The target was a secreted protein, or possibly one domain of it: MLGAAAALALSVPGSAYAAEGVLVINGQTYEDPSGCYPVDWFPTSVANNTDAIAEVHSGPDCTGQVEWLVYPGETYHTETAQSVFIL

The starting antibody Fv, numbered sequentially along each chain: VH: QVQLVESGGGVVRPGRSLRLSCAASGFTFSDHLMNWVRQAPGKGLEWVAYILAGTGNAYYRDSVKGRFTISRDDSKNTLYLQMNSLRTEDTAVYYCARMFQPRSDGEVDIGGMDVWGLGTTVTVSS VL: DIVMTQSPLSLSVTPGEPASISCRSSQSLLLSEGLNILDWYLQKPGHSPQLLIYLGSNRFSGVPDRFSGSGSGTEYTLKISRVEAEDVGVYYCMQDRFLPPTFGQGTKLEIK

Modelled complex:
């Protein structure tokens, strides 16, 4: 934790590009999403109505393998995903 | 063998329309996001539009919004680009290109635009 | 739009010698740990583009192992360990992390 905190401070980006729009996971909406979002129900849908790629992860807390890259405008259906990552 | 073949290019005056087609074979066309990418004479590559599998939602570069329409007919394995109100700056070779996705079974087969057609030439001149 | 800047814009290489092409993006293309949303393409003279490297460092099927991609965040490099005559053409980096997808301006590789 201590060393990681120092490294993060050194790499702060300027005017960072961030996802704009709405990420929808099983009807739950997240405006201008950033970070990791859980998948609570199966089968699930992940609708990426943002301008950035989202990752669908097989494990919780955006761990495990990336099972799909959800492109802007795409809706991905899954029975195995446990979390979604977007920045 | 996986193949994409474009057609429909030609020489037209500004303000006219053309419709490009891209015939796909050797893969399940309906599973893939599809792109149009263009290249003006002596210039680099420029992304034009893509259309998603499934929903068929489409996205465009700003300079073609409202003038170009990308569409697909999955029953005919064909991608289209309807180009209206053509301008001289639309002069280019137009390529169709298939996008891949990493596989959920842990095999990452392909990223990016893994299959490209040979291109079809559009010339807009007065 | 994310600007992709390649350097150099052209290079001449003696056969058998290494080549290095850099690509810089105006925004980070790093998404999750180790996942860089950047591809490399080669367009040989008279041909359509072909995929070389995807997700920063993965060689596409059939691409010789003398090609390698590296980098993260905003800085990426394509290396050719020993250039061959068939490597002549224009190399492009491309990002599709954010709409719209954008290409670098291209790097022309020639044989001395």
């Amino acid at each position: 934790m201590l060393g990681a905190a120092a490294a993060l401070a050194l790499s702060v980006p300027g005017s960072a590009y961030a996802a704009e729009g709405v990420l929808v996971i099983n009807g739950q909406t997240y405006e201008d999403p950033s970070g990791c979002y859980p998948v609570d129900w199966f089968p699930t849908s992940v609708a990426n109505n943002t301008d950035a790629i989202a990752e669908v992860h097989s494990g919780p807390d955006c761990t495990g393998q990336v099972e799909w890259l959800v492109y802007p405008g795409e809706t991905y259906h899954t029975e195995t995903a446990q979390s979604v990552f977007i920045l | 063998q996986v193949q994409l073949v474009e057609s429909g290019g030609g020489v037209v005056r500004p303000g006219r329309s053309l419709r490009l087609s891209c015939a796909a074979s050797g893969f399940t066309f309906s599973d893939h996001l599809m792109n149009w990418v263009r290249q003006a004479p002596g210039k680099g590559l420029e992304w034009v539009a893509y259309i998603l599998a499934g929903t068929g939602n489409a996205y465009y570069r700003d300079s073609v919004k409202g003038r170009f329409t990308i569409s697909r007919d999955d029953s005919k394995n064909t991608l289209y680009l309807q180009m209206n109100s053509l301008r001289t700056e639309d002069t280019a070779v137009y390529y169709c290109a298939r996008m891949f996705q990493p596989r959920s079974d842990g095999e990452v087969d392909i990223g990016g635009m893994d299959v490209w057609g040979l291109g079809t030439t559009v010339t807009v001149s007065s | 739009d994310i600007v992709m800047t390649q350097s150099p814009l052209s290079l001449s290489v003696t056969p058998g010698e290494p080549a290095s092409i850099s690509c810089r993006s105006s925004q980070s293309l790093l998404l999750s740990e180790g996942l860089n949303i950047l591809d490399w393409y080669l367009q040989k003279p008279g041909h359509s583009p072909q995929l070389l490297i995807y997700l920063g460092s993965n060689r596409f099927s059939g691409v010789p192992d003398r090609f390698s991609g590296s980098g993260s965040g905003t800085e990426y490099t394509l290396k050719i360990s020993r250039v061959e005559a068939e490597d002549v053409g224009v190399y492009y980096c491309m990002q599709d992390r954010f709409l719209p997808p954008t290409f670098g301006q291209g790097t022309k590789l020639e044989i001395k």

All structures and changes in binding were computed, not measured.

## Round 1: CDR-L3

Light-chain R97V/L99Y replaced an arginine hydrogen-bonded to the target backbone at I53 and L87, and a leucine resting on target D51 and P72. With these edits, predicted affinity fell steeply. No reliable pose emerged, leaving the cause unresolved.

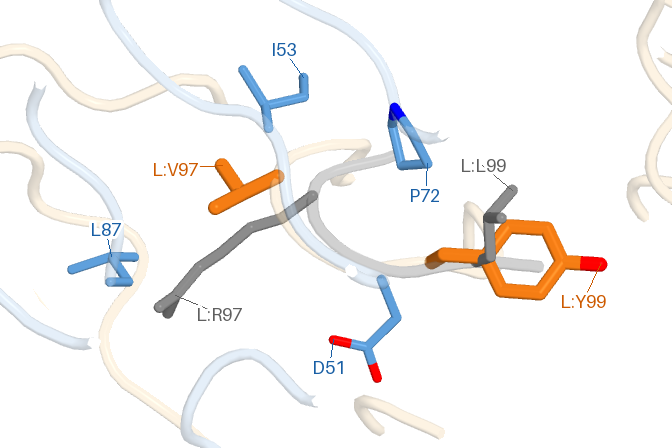
Light-chain R97V/L99Y, old side chains gray and new ones orange, with target D51, I53, P72 and L87 in blue. In every panel, a dashed line is a polar contact in that particular model; a bond that most other predictions lack is treated as absent in the text.

## Round 2: CDR-L1

Light-chain L31F enlarged a leucine nestled against target I53, E55 and F85. Compared with the current lead, still the starting design, it produced much looser predicted binding. The complex could not be modelled confidently, but the rigid ring may have been too bulky.

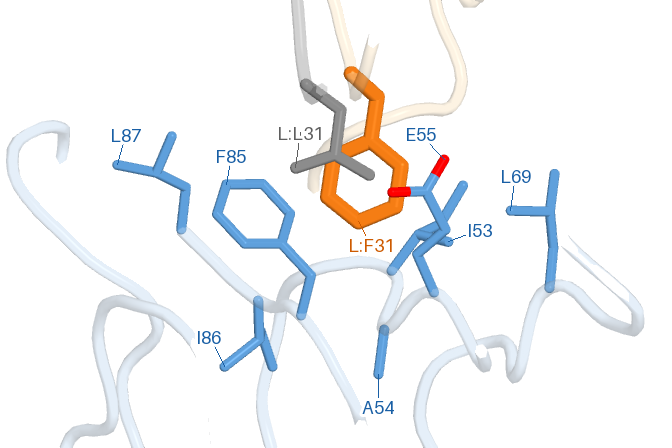
Light-chain L31F beside target I53, E55 and F85.

## Round 3: CDR-L1 and CDR-L3

Light-chain L31V/D96V shortened that leucine and removed an aspartate hydrogen-bonded to target Y71. This binder was predicted to engage far less tightly than the current lead. Its pose was uncertain. Valine's side chain cannot make the aspartate's bond, though either edit could have been responsible.

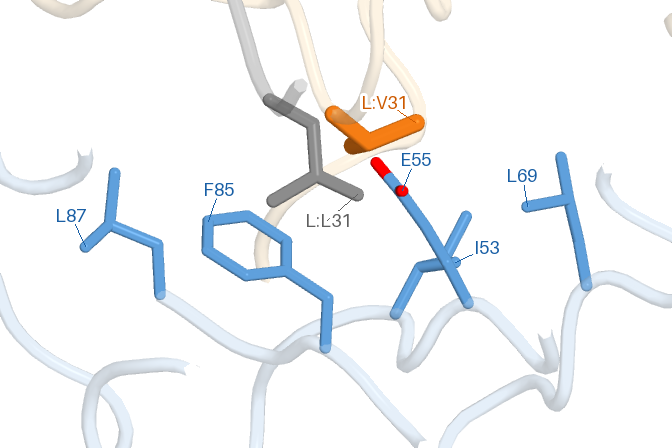
Light-chain L31V beside target I53, E55 and F85.

## Round 4: CDR-L3

Light-chain R97V/L99R revisited the arginine at target I53 and L87 and the leucine at target D51 and P72. The binder was now expected to bind less readily. Without a dependable pose, nothing showed whether the new arginine could pair with the acidic target D51.

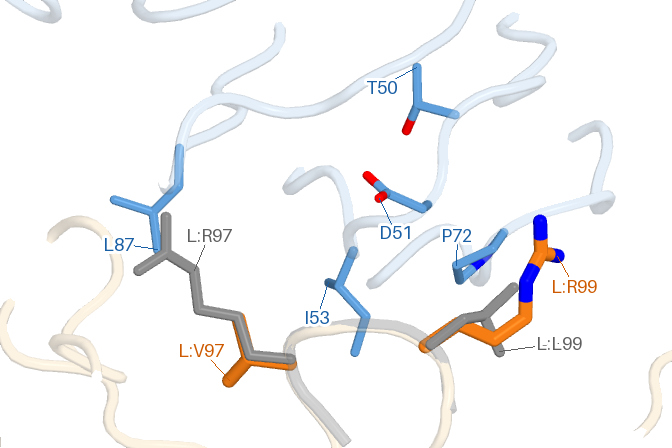
Light-chain R97V/L99R with target D51, I53, P72 and L87.

## Round 5: CDR-H3

Heavy-chain V108M/G111E changed two residues with no steady target contact. The predicted consequence was stronger binding, and the variant became the current lead.

The methionine reached target V66 and L69, while the glutamate lay against target L69 and hydrogen-bonded to Y71. Longer side chains probably bridged a gap, bringing flexible nonpolar surface to an aliphatic patch and an acceptor to the tyrosine. Their contributions were not separated.

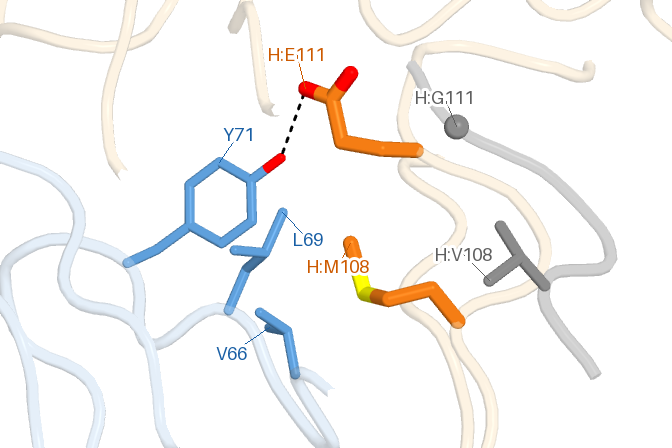
Heavy-chain V108M/G111E with target V66, L69 and Y71.

## Round 6: CDR-H3

Heavy-chain Q101Y/P102Q replaced a glutamine that touched target W68 and Y71 and bonded to E74 and the L69 backbone, plus a proline grazing target E67 and W68. The computed verdict was strongly destabilizing for binding.

The tyrosine kept the glutamine's contacts except the backbone bond, and heavy-chain Q102 made no steady contact. Heavy-chain M99 also left target Y71, and heavy-chain M108 left target V66, suggesting that the loop had shifted.

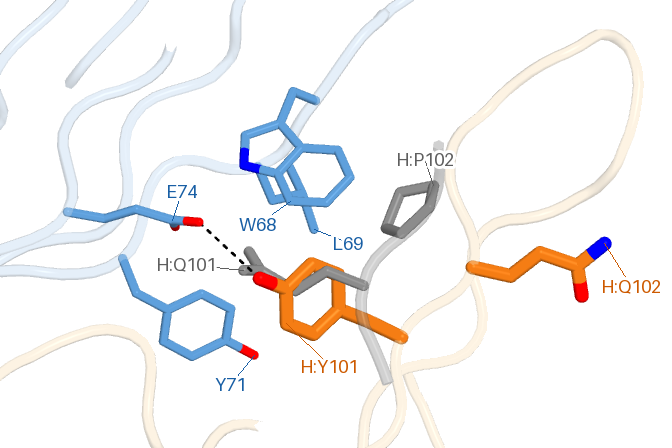
Heavy-chain Q101Y/P102Q with target W68, L69, Y71 and E74.

## Round 7: CDR-H2 and CDR-L1

Heavy-chain Y50V/light-chain I37V trimmed a tyrosine hydrogen-bonded to the target P72 backbone and an isoleucine skimming target I53 and L69. With both shortened, predicted affinity dropped sharply. No convincing pose resulted. Losing the tyrosine hydroxyl was a plausible cause, although it was not tested alone.

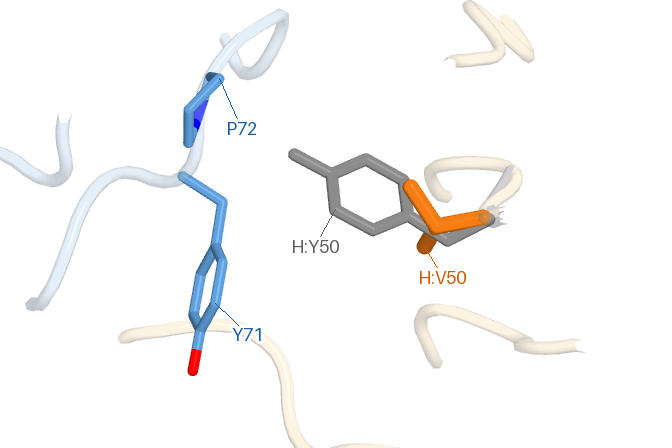
Heavy-chain Y50V, overlaid on the earlier design's pose, with target Y71 and P72.

## Round 8: CDR-H1 and CDR-L3

Heavy-chain L33T/light-chain L99A shrank two leucines, the first against target Y71 and the second against target D51 and P72. Relative to the current lead, the pair gave much looser modelled binding. The new contacts were uncertain, but both edits removed nonpolar surface that probably helped fill the interface.

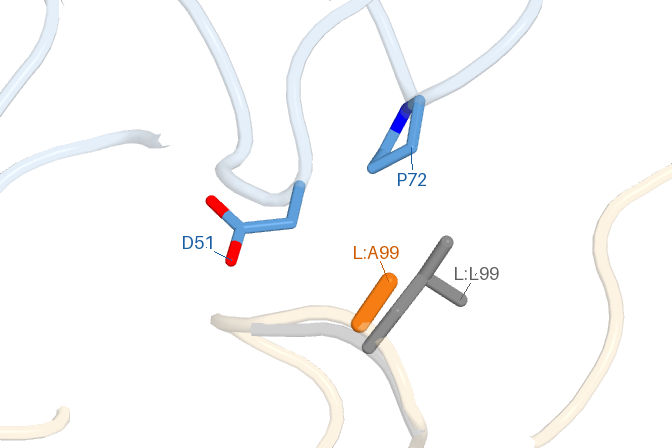
Light-chain L99A with target D51 and P72.

## Round 9: CDR-H2 and CDR-L3

Heavy-chain N57R/light-chain L99V altered an asparagine bonded to the target G73 backbone and the leucine on target D51 and P72. The variant was predicted to engage less tightly than the current lead.

Both positions kept their partners, and the arginine added a hydrogen bond to target N49. However, heavy-chain M108 lost target L69 and light-chain F98 lost target A18. These mixed changes did not clearly explain the decline.

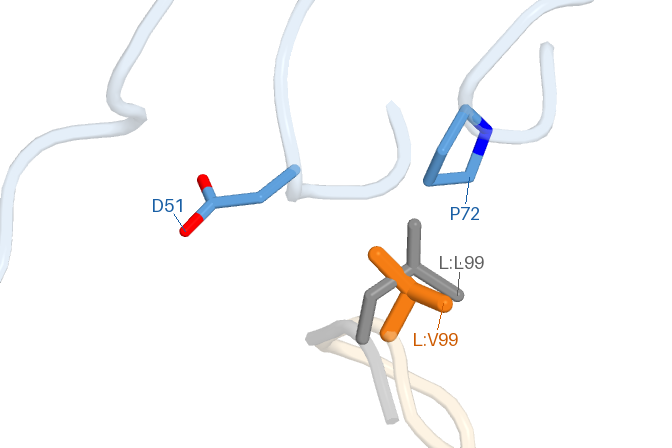
Light-chain L99V with target D51 and P72.

## Round 10: CDR-H2 and CDR-L3

Heavy-chain L52T/light-chain R97L replaced a leucine lying over target G73 and E74 and the arginine bonded to target I53 and L87. The binder was now expected to bind far more readily, and it became the current lead.

The threonine kept the same partners, while neighboring heavy-chain N57 and Y59 gained contacts with target G73. Light-chain L97 retained the backbone-to-backbone bond to target I53 and settled against target L87, although light-chain contacts with target Y17 thinned. Leucine probably suited its nonpolar neighbor, and the smaller threonine may have let CDR-H2 sit closer.

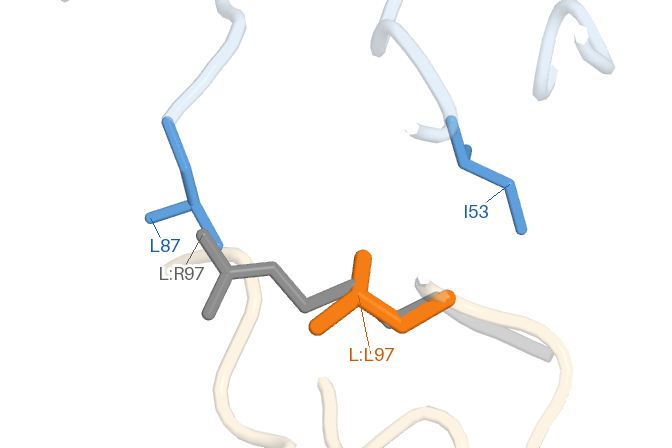
Light-chain R97L with target I53 and L87.

## Round 11: CDR-L1

Light-chain L35I moved the branch point of a side chain resting on target E55. The predicted result was essentially preserved binding, and the edit was not kept. Isoleucine only brushed that glutamate, while light-chain I37 gained contact with target I53, perhaps compensating.

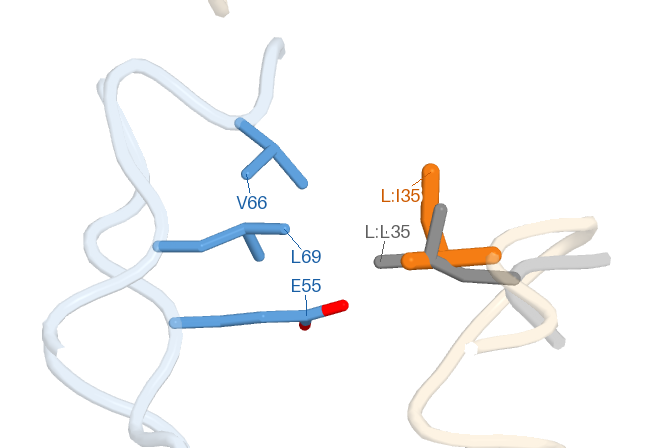
Light-chain L35I with target E55, V66 and L69.

## Round 12: CDR-H3 and CDR-L3

Heavy-chain Q101F/light-chain F98H changed the glutamine engaging target W68, L69 and Y71, and a phenylalanine set among target Y17, D51, A52 and L87. The pair was computed to destabilize binding.

Heavy-chain F101 made no steady contact, and the histidine kept only target A52. Either loss could have mattered, since phenylalanine cannot replace glutamine's hydrogen bond and histidine offers a smaller, more polar ring.

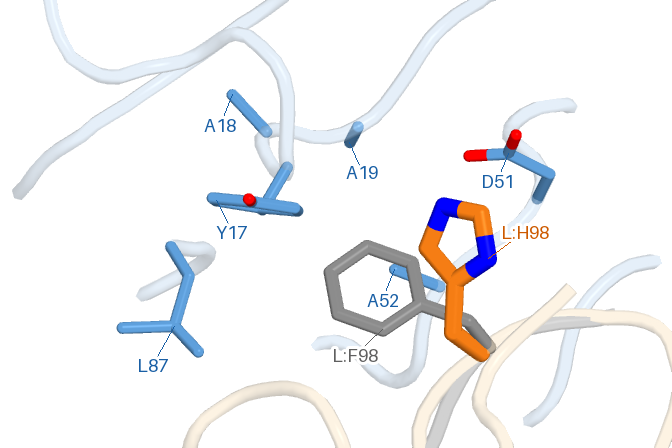
Light-chain F98H with target Y17, D51, A52 and L87.

## Round 13: CDR-H3

Heavy-chain R103I/S104A replaced an arginine grazing target W68 and a serine against target W68 and Y76. With these edits, predicted affinity held about level, and the current lead stayed. Both new residues merely skimmed the tryptophan, suggesting that the serine's contacts had contributed little.

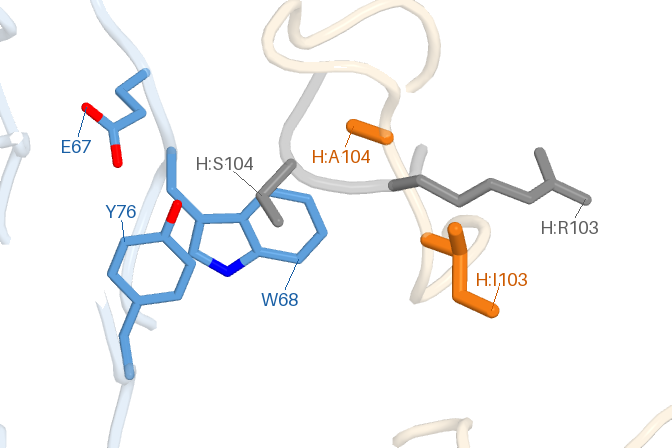
Heavy-chain R103I/S104A with target E67, W68 and Y76.

## Round 14: CDR-L1

Light-chain L31Y replaced the leucine bordered by target I53, E55, F85 and L87. Against the current lead, it produced far looser predicted binding.

The tyrosine added contact with target I86 and hydrogen bonds to the I53 and L87 backbones, but light-chain L97 lost its hold on target L87. The ring probably crowded a good fit, costing more than its extra contacts returned.

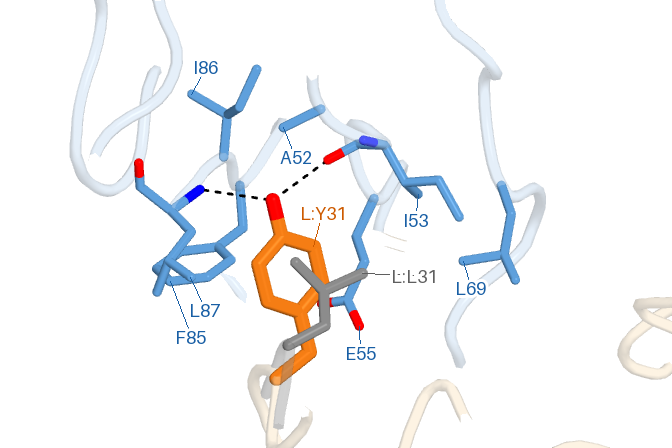
Light-chain L31Y with target I53, E55, F85, I86 and L87.

## Round 15: CDR-L3

Light-chain L97Q put a polar amide where leucine had met target L87. This binder was predicted to engage less tightly than the current lead. The backbone bond to target I53 survived but the side-chain packing did not, so this lone edit supported a preference for nonpolar contact here.

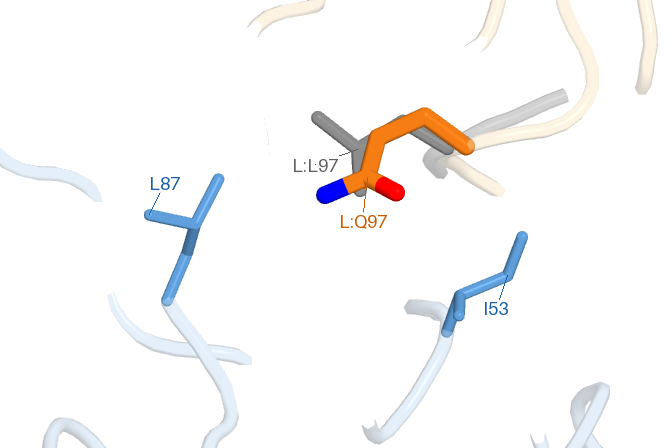
Light-chain L97Q with target I53 and L87.

## Round 16: CDR-H3 and CDR-L1

Heavy-chain D109M/light-chain L31W replaced an aspartate against target W68 and the leucine among target I53, E55, F85 and L87. The binder was now expected to bind much less readily.

The methionine met target V66 and L69 instead. The tryptophan added target I86, and light-chain L97 again lost target L87. The resemblance to round 14 suggested crowding, though the heavy-chain edit may have contributed.

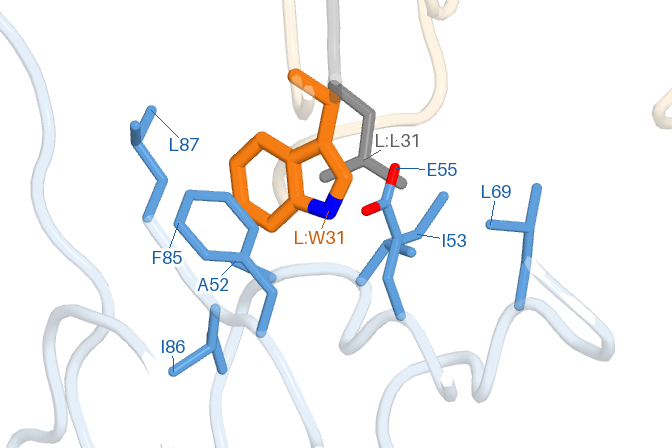
Light-chain L31W with target I53, E55, F85, I86 and L87.

## Round 17: CDR-H2 and CDR-L3

Heavy-chain T52K/light-chain D96F changed the threonine on target G73 and E74 and the aspartate bonded to target Y71. The predicted consequence was greatly weakened binding, with no trustworthy pose. As in round 3, a hydrogen-bond partner for the tyrosine was removed, and added bulk at either site may also have hurt.

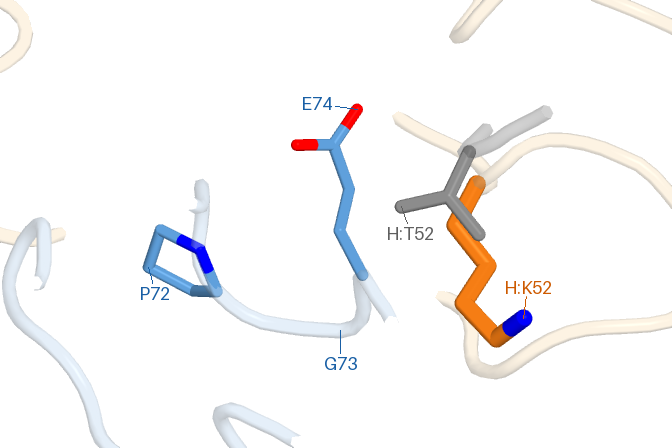
Heavy-chain T52K with target P72, G73 and E74.

## Round 18: CDR-H3

Heavy-chain P102K replaced a proline that only grazed target W68. The computed verdict was stabilizing for binding, and the edit was kept.

The lysine itself scarcely touched the target, but neighboring heavy-chain R103 formed a salt bridge with target E67, and heavy-chain L33 reached target E74. Removing proline's backbone constraint probably let the loop reposition the arginine.

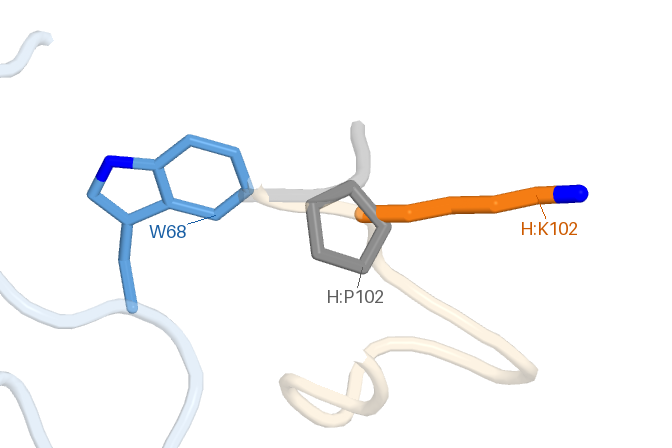
Heavy-chain P102K with target W68.

## What the predictions favored

The round 18 variant was the best overall, with far stronger predicted binding than the start and a confidently modelled interface. It carried heavy-chain L52T/P102K/V108M/G111E and light-chain R97L.

Its sequence: VH: QVQLVESGGGVVRPGRSLRLSCAASGFTFSDHLMNWVRQAPGKGLEWVAYITAGTGNAYYRDSVKGRFTISRDDSKNTLYLQMNSLRTEDTAVYYCARMFQKRSDGEMDIEGMDVWGLGTTVTVSS VL: DIVMTQSPLSLSVTPGEPASISCRSSQSLLLSEGLNILDWYLQKPGHSPQLLIYLGSNRFSGVPDRFSGSGSGTEYTLKISRVEAEDVGVYYCMQDLFLPPTFGQGTKLEIK

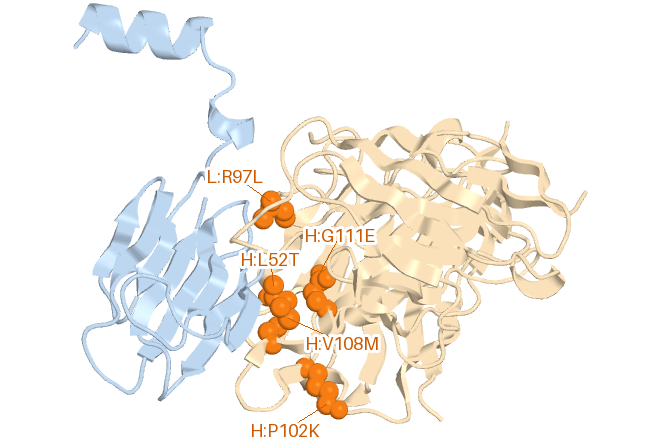
The final complex, target pale blue and binder pale orange, with side chains that differ from the start as orange spheres.

The predictions favored hydrogen-bonding groups along the target stretch from L69 to G73. Light-chain D96 and heavy-chain E111 offered carboxylates to target Y71, flanked by nonpolar heavy-chain L33 and M99. Heavy-chain Y50, N57, Y59 and Q101 bonded to the target backbone, with compact heavy-chain T52 alongside. Nearby, a long nonpolar residue at heavy-chain 108 covered target V66 and L69, and lysine at heavy-chain 102 apparently helped the adjacent arginine reach target E67.

Around target I53, F85 and L87, the preference was for leucine at light-chain 31 and 97, with light-chain F98 and L99 extending the nonpolar surface toward target Y17 and P72.

The clearest things to avoid were aromatic rings at light-chain 31 and a polar amide at light-chain 97. Variants with rings at heavy-chain 101, nonpolar residues at light-chain 96 or any tested replacement of light-chain L99 also had weaker predicted binding, although those edits always came paired with another.